# Side chains at the interface of a minibinder for ZRA01_26760

The target is the UPF0225 protein ZRA01_26760, from Pseudomonadota: MDTAYTQLLPPARLPDQNERPALSDAAMPQACPCGKPADYAACCGRYIDGGAPAPDAEALMRSRYTAFTLGREAYLLATWHPDYRPAELGLAEDSQTRWLGLQVRRHERVDETHAVVEFVARYKVGGRAHRLHETSRFLRVDGRWLYVDGDIHPA

Our starting binder has 92 residues: SKREIERKIAVMFARVYRGKLKIEKAREEIEKIKDEKLRRHLAILANIAVEMKKNGMSFKQFLKKVKKTFTEKELEEIKKFLKLFKIALYFP

A model of the two together, with the target as the first chain:
Amino acid sequence: MDTAYTQLLPPARLPDQNERPALSDAAMPQACPCGKPADYAACCGRYIDGGAPAPDAEALMRSRYTAFTLGREAYLLATWHPDYRPAELGLAEDSQTRWLGLQVRRHERVDETHAVVEFVARYKVGGRAHRLHETSRFLRVDGRWLYVDGDIHPA
Amino acid sequence: SKREIERKIAVMFARVYRGKLKIEKAREEIEKIKDEKLRRHLAILANIAVEMKKNGMSFKQFLKKVKKTFTEKELEEIKKFLKLFKIALYFP
């Protein structure tokens, strides 16, 4: 059952109670790259594409991982604390990295404005799997969580 | 393996840039590498990484210096290391 729907409805107005469109939402759910069991649009896409602020440091960290996998450089720069933000990332030039998954190991809210998230990300470069294990620091500034920096753990 | 060594050193360079490791620790690990060509390339890259930290260079500026320092053949040989370093430097 599909497809005649549409959406918000062209001139639509919405006689909500008058219409029972087929559940036309959307193409098949695309799983969010961050590893949560939700589609991208309902998960990290809310922050990356939809403009909602991430509600906590874990959500922000997951959305930043997803943004790296999708090449969303503007989102990464906008969610980086300005005192630590690089001028550019050059993500368009990184087409050969394959991201394999993310495991968040710990999320600790230290106080109302400080949080840490420990994670392991796995990826391939040149056909070999690698991992990055980091404890990342986050600050909440003017109601928004921002990435600051982190400690990369030895392999 | 060569890739594990490169990843280890790339992570060490990123930690040096972030002020979390002294470059001497990375140089010590580079000196243990038995592959003479790899050891030589990483030693040169370590010198450029020190300059990168001292001058607050972006990865793009680092890469520009690398391209002036290495031949085209050598650039091909180190290109995977450069990707590993960029990931360690900027991720997440």

The site includes a largely aromatic pocket lined by the target's Y65, F68, W99, F119, A121 and L132, a loop carrying the acidic E88 and D94, and strands presenting Y123, V125, H130, E134 and I152. The binder meets it mainly with helices 1 and 5 and a short C-terminal tail.

Every structure and change in binding here is a computational prediction, not an observation. We compare each mutant with the parent sequence, meaning the best design so far.

## 1. F91L and P92M

Is complex formation favoured or disfavoured by F91L with P92M? Strongly disfavoured, the prediction says. In the parent's tail, F91 fills the aromatic pocket, while P92 rests against the target's F119 and Y147 and hydrogen-bonds through its backbone to target R64. The mutant cannot be placed reliably, and we cannot divide the blame between its mutations. We keep neither.

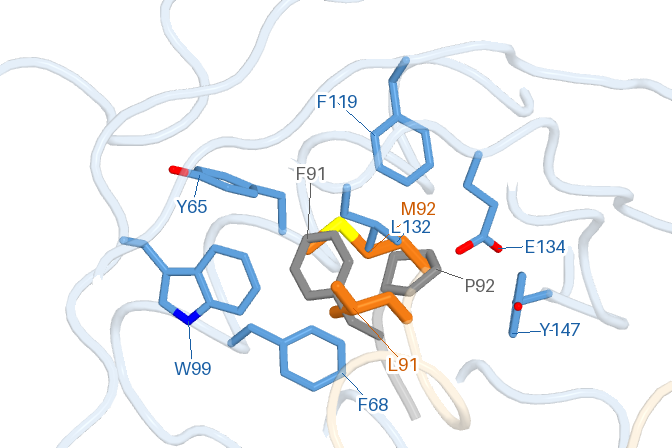
F91L and P92M near target Y65, F68, W99, F119 and Y147, with old side chains gray, new ones orange and target residues blue. These views use one predicted model apiece and draw its polar contacts as dashes; the text counts only contacts that most of the models share.

## 2. K80Q and F91I

Does the mutant with K80Q and F91I bind less well than the parent sequence? Yes, it is predicted to bind far less well. Binder K80, in helix 5, lies against the target's V125 and G126; the mutant has no dependable pose. Branched isoleucine may fit the pocket poorly, but K80Q could also contribute. Both are dropped.

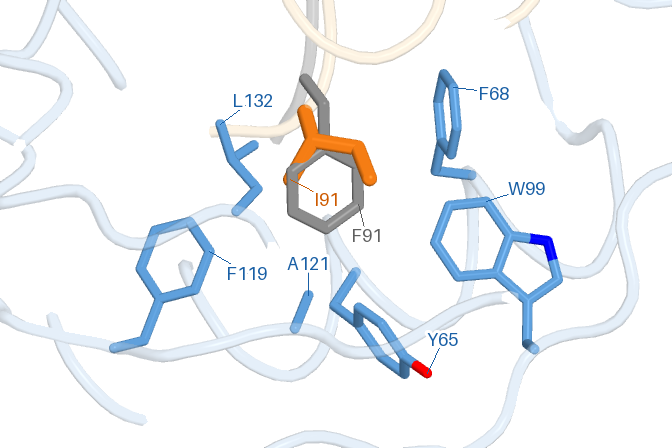
F91I among target Y65, F68, W99, F119, A121 and L132.

## 3. K86T

What happens to binding if we go with K86T? Predicted binding gets much weaker. From helix 5, lysine forms a salt bridge with target D94 and hydrogen bonds to the target backbone at L89 and G90. Threonine is uncharged and probably too short to replace these, and no convincing complex emerges. K86 stays.

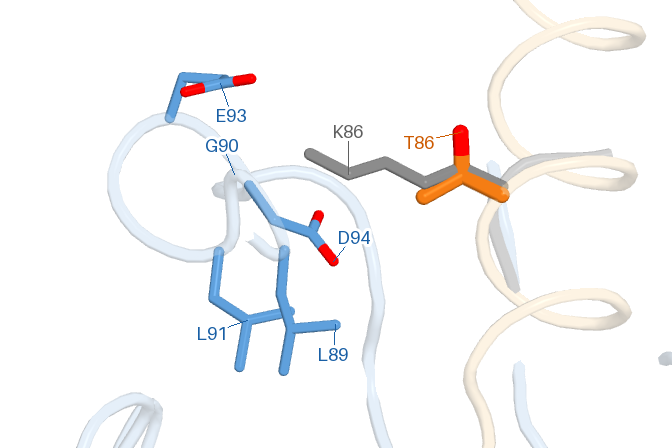
K86T beside target L89, G90 and D94.

## 4. K83F

Does K83F favour or disfavour the complex? It heavily disfavours the modelled complex. This helix 5 lysine leans on target V125, so a hydrophobic replacement might seem reasonable, yet the mutant's placement is uncertain. Perhaps a rigid ring is awkward here, though the contacts do not settle it. We retain the parent.

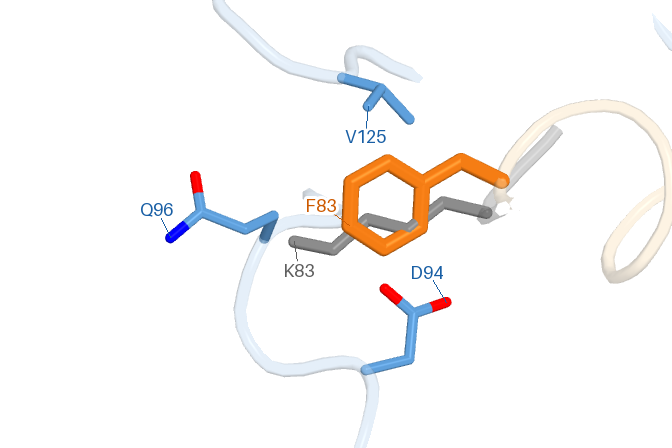
K83F near target D94, Q96 and V125.

## 5. R18L

Does the R18L mutant bind less well than the parent sequence? Yes, far less well by prediction. Arginine reaches from helix 1 to pair with target E134, hydrogen-bond to the backbone of target G150 and lie against target I152. Leucine can make neither polar interaction, which may explain why it yields no trustworthy pose. We keep R18.

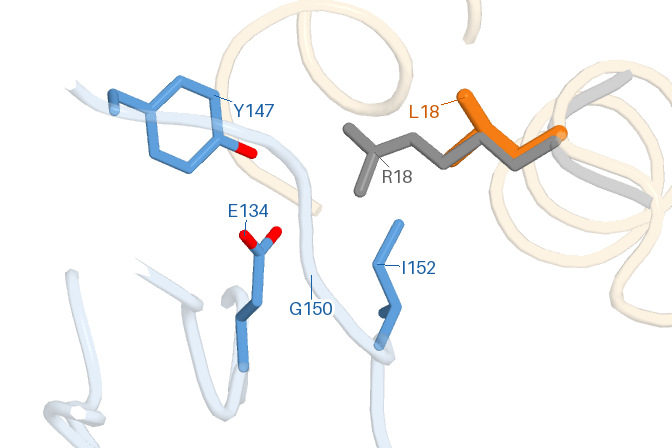
R18L laid onto the parent's pose, with target E134, Y147, G150 and I152.

## 6. K60R

What happens if we choose K60R? Computed binding improves. In helix 4, lysine merely touches target E88. Arginine keeps that contact and forms salt bridges with the target's E88 and E93, probably because its longer, broader side chain reaches the acidic loop more easily. K60R joins the parent sequence.

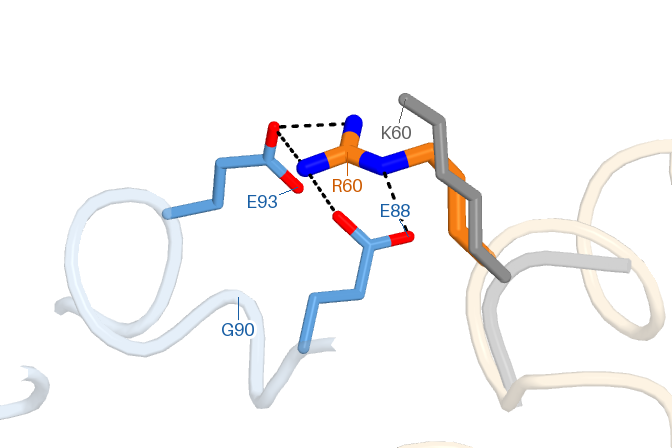
K60R beside target E88, G90 and E93.

## 7. L84S

Is complex formation favoured or disfavoured by L84S? Strongly disfavoured in the model. The helix 5 leucine nestles against the target's Y123, V125 and H130, whereas the mutant has no well-defined binding position. Small, polar serine presumably leaves this surface poorly covered, so leucine remains.

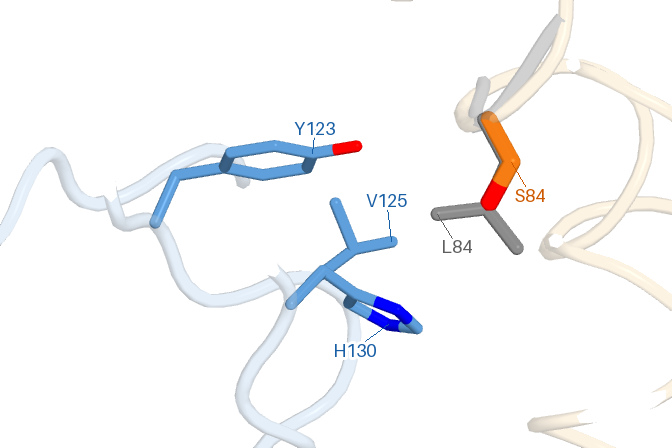
L84S laid onto the parent's pose, with target Y123, V125 and H130.

## 8. S58N

Does the S58N mutant bind less well than its parent? Yes, it is expected to. This binder loop serine only grazes target E88, and asparagine only brushes target A87 and E88. Such faint contacts do not explain the loss. We stay with serine.

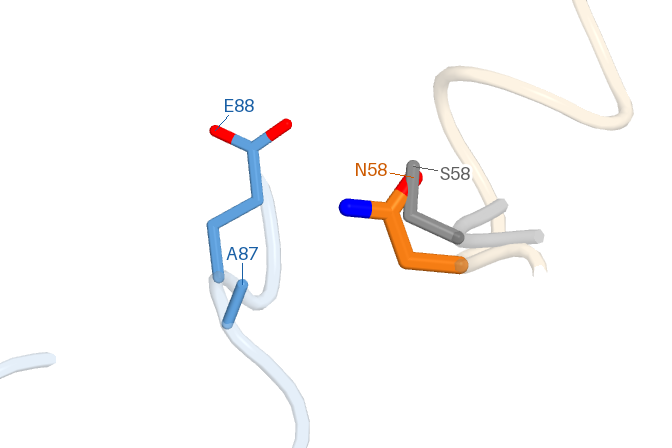
S58N near target A87 and E88.

## 9. F91L

What happens to binding with F91L alone? It is predicted to get much weaker. Leucine still touches the target's F68, W99 and L132, but loses Y65, F119 and A121. A new contact between binder I87 and target W99 does not compensate. With this mutation isolated, we can infer that the pocket needs the size and flat shape of the ring. F91 stays.

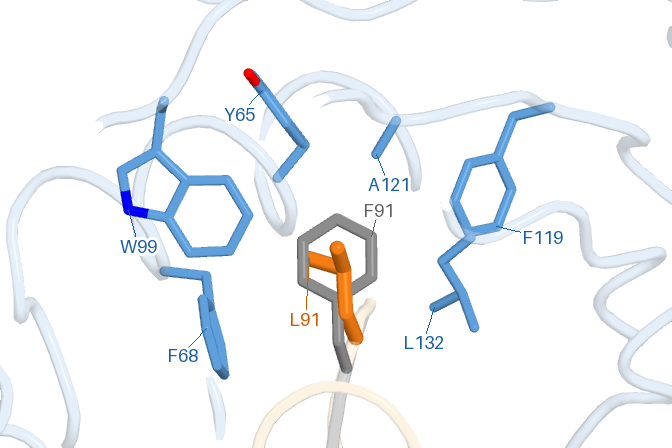
F91L among target Y65, F68, W99, F119, A121 and L132.

## 10. R7H

Is the complex favoured or disfavoured by R7H? Strongly favoured, according to the prediction. Like arginine, this helix 1 histidine lies against target H130 and hydrogen-bonds to the backbone of target R131, but it adds a hydrogen bond to target Y123. The compact ring seems well spaced to serve both partners. Elsewhere, binder R15 picks up contact with target I152, and binder P92 with target M61. We carry R7H forward.

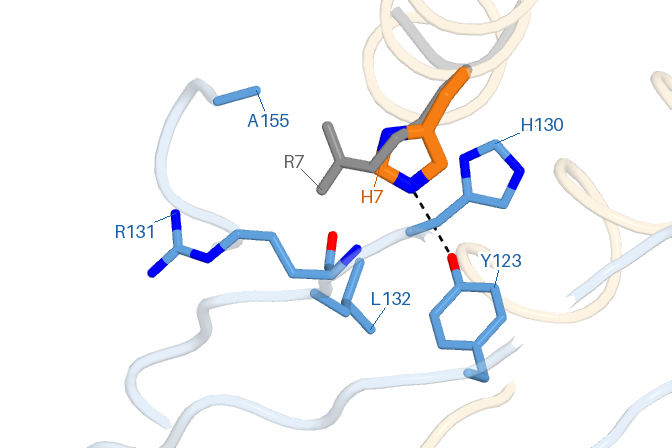
R7H beside target Y123, H130 and R131.

## 11. Y90W

Does the Y90W mutant bind less well than the parent sequence? Yes, its computed binding is weaker. Tyrosine, in helix 5, touches the target's P86 and L89; tryptophan also reaches F68 and W80. However, backbone hydrogen bonds disappear between binder H7 and target R131, and between binder K86 and target L89. The larger ring may nudge the binder out of register. We keep tyrosine.

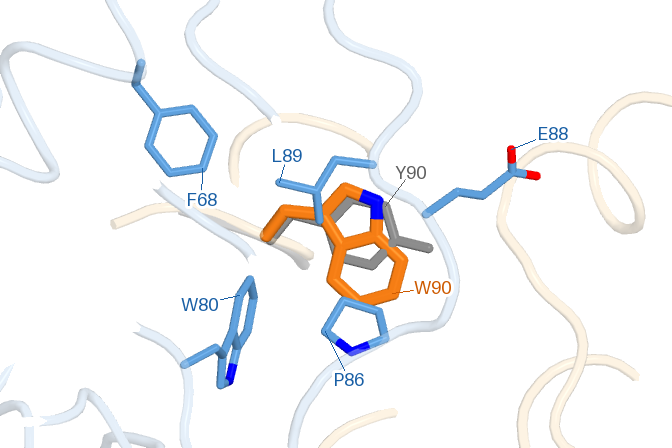
Y90W among target F68, W80, P86 and L89.

## 12. K86L

What happens if we go with K86L? Modelled binding gets weaker. Leucine finds target L91 but gives up the salt bridge to target D94 and the hydrogen bonds to that loop's backbone. Binder H7 also loses its bond to target R131. New contacts from binder R3 to target H130, and from binder S58 to target E88, apparently cannot repay these losses. The parent is unchanged.

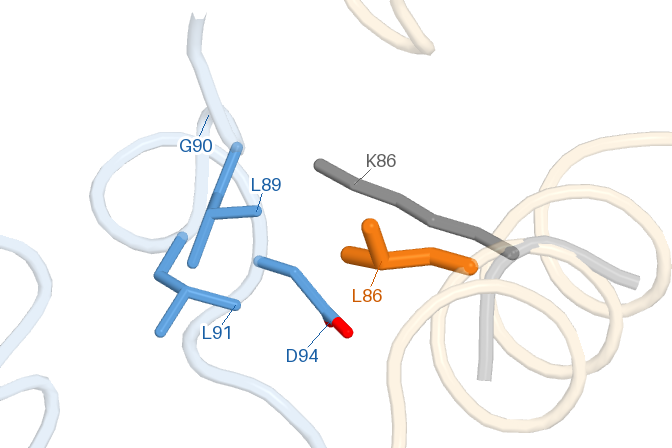
K86L beside target L89, G90, L91 and D94.

## 13. H7Y

Is complex formation favoured or disfavoured by H7Y? Disfavoured, the model predicts. Tyrosine preserves the contacts with target H130 and R131 but lacks the hydrogen bond to target Y123, although binder L84 now touches that residue. Arginine lacked the same bond, which suggests that it underlies histidine's advantage. H7 stays.

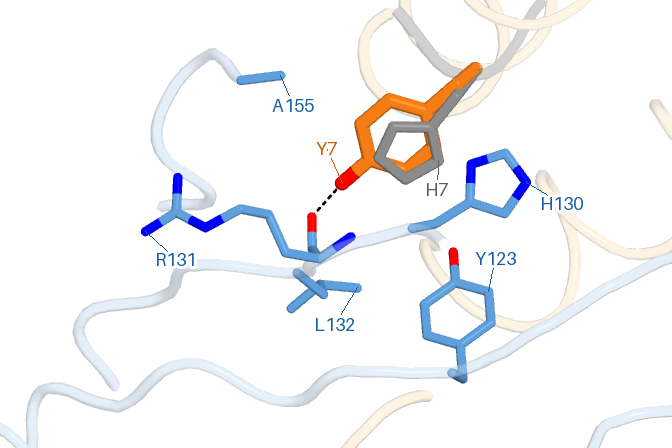
H7Y beside target Y123, H130 and R131.

## 14. R3S and K83Q

Does the mutant with R3S and K83Q bind less well than the parent sequence? No, it is predicted to bind better. In helix 1, serine keeps arginine's contact with target R128 and adds a hydrogen bond to target H130, perhaps also easing charge repulsion. Binder Q83 still touches target V125, but trades the salt bridge that lysine makes with target D94 in this parent for contact with target Q96 and a hydrogen bond to target T97. The backbone of binder K79 also bonds to target Q96. We cannot credit either mutation alone, and both go forward.

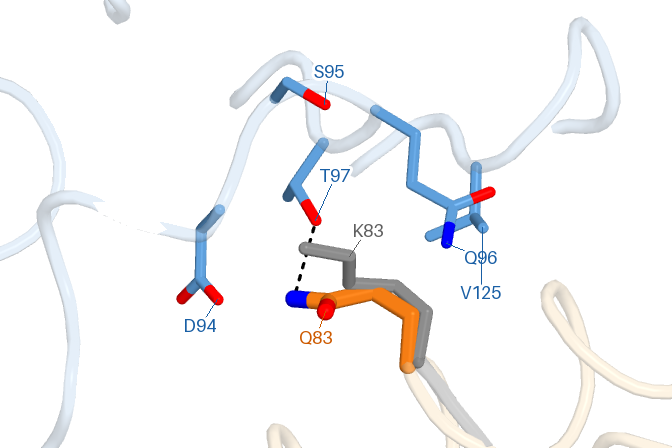
K83Q near target D94, Q96, T97 and V125.

## 15. K86D

What happens to binding with K86D? It falls sharply in the prediction. Aspartate makes no stable contact with the target, and binder K79 loses its bond to target Q96. Like threonine and leucine, aspartate lacks lysine's reach and positive charge, and it may also repel target D94. We keep lysine.

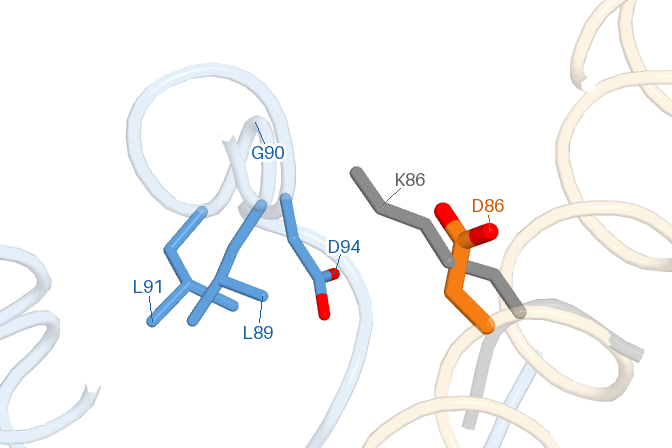
K86D beside target L89, G90 and D94.

## What does this target want from a binder?

The best design of the series carries R3S, R7H, K60R and K83Q, and is predicted to bind far better than the start, with a confidently modelled interface.

Its sequence is: SKSEIEHKIAVMFARVYRGKLKIEKAREEIEKIKDEKLRRHLAILANIAVEMKKNGMSFRQFLKKVKKTFTEKELEEIKKFLQLFKIALYFP

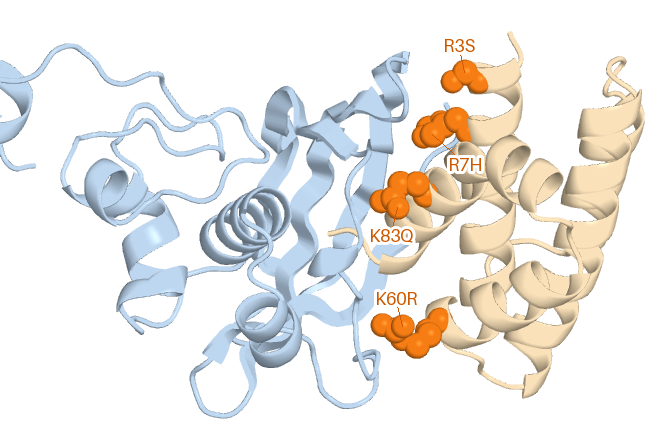
The whole final complex, with the target pale blue, the binder pale orange and side chains that differ from the start as orange spheres.

For packing, the predictions favour phenylalanine at binder position 91 to fill the aromatic pocket, leucine at 84 against target V125 and H130, and tyrosine over tryptophan at 90.

They favour long, positive side chains opposite the target's acids: binder R18 for E134, R60 for E88 and K86 for D94. Along the strands they favour hydrogen bonding, with histidine at binder position 7 linking target Y123 and R131, and, tested only as a pair, serine at 3 and glutamine at 83.

They argue against shrinking the binder's hydrophobic anchors at 84 and 91, removing the charge at 18 or 86, and introducing tyrosine at 7, phenylalanine at 83 or asparagine at 58. As Y90W suggests, touching more of the target need not help when hydrogen bonds are lost elsewhere.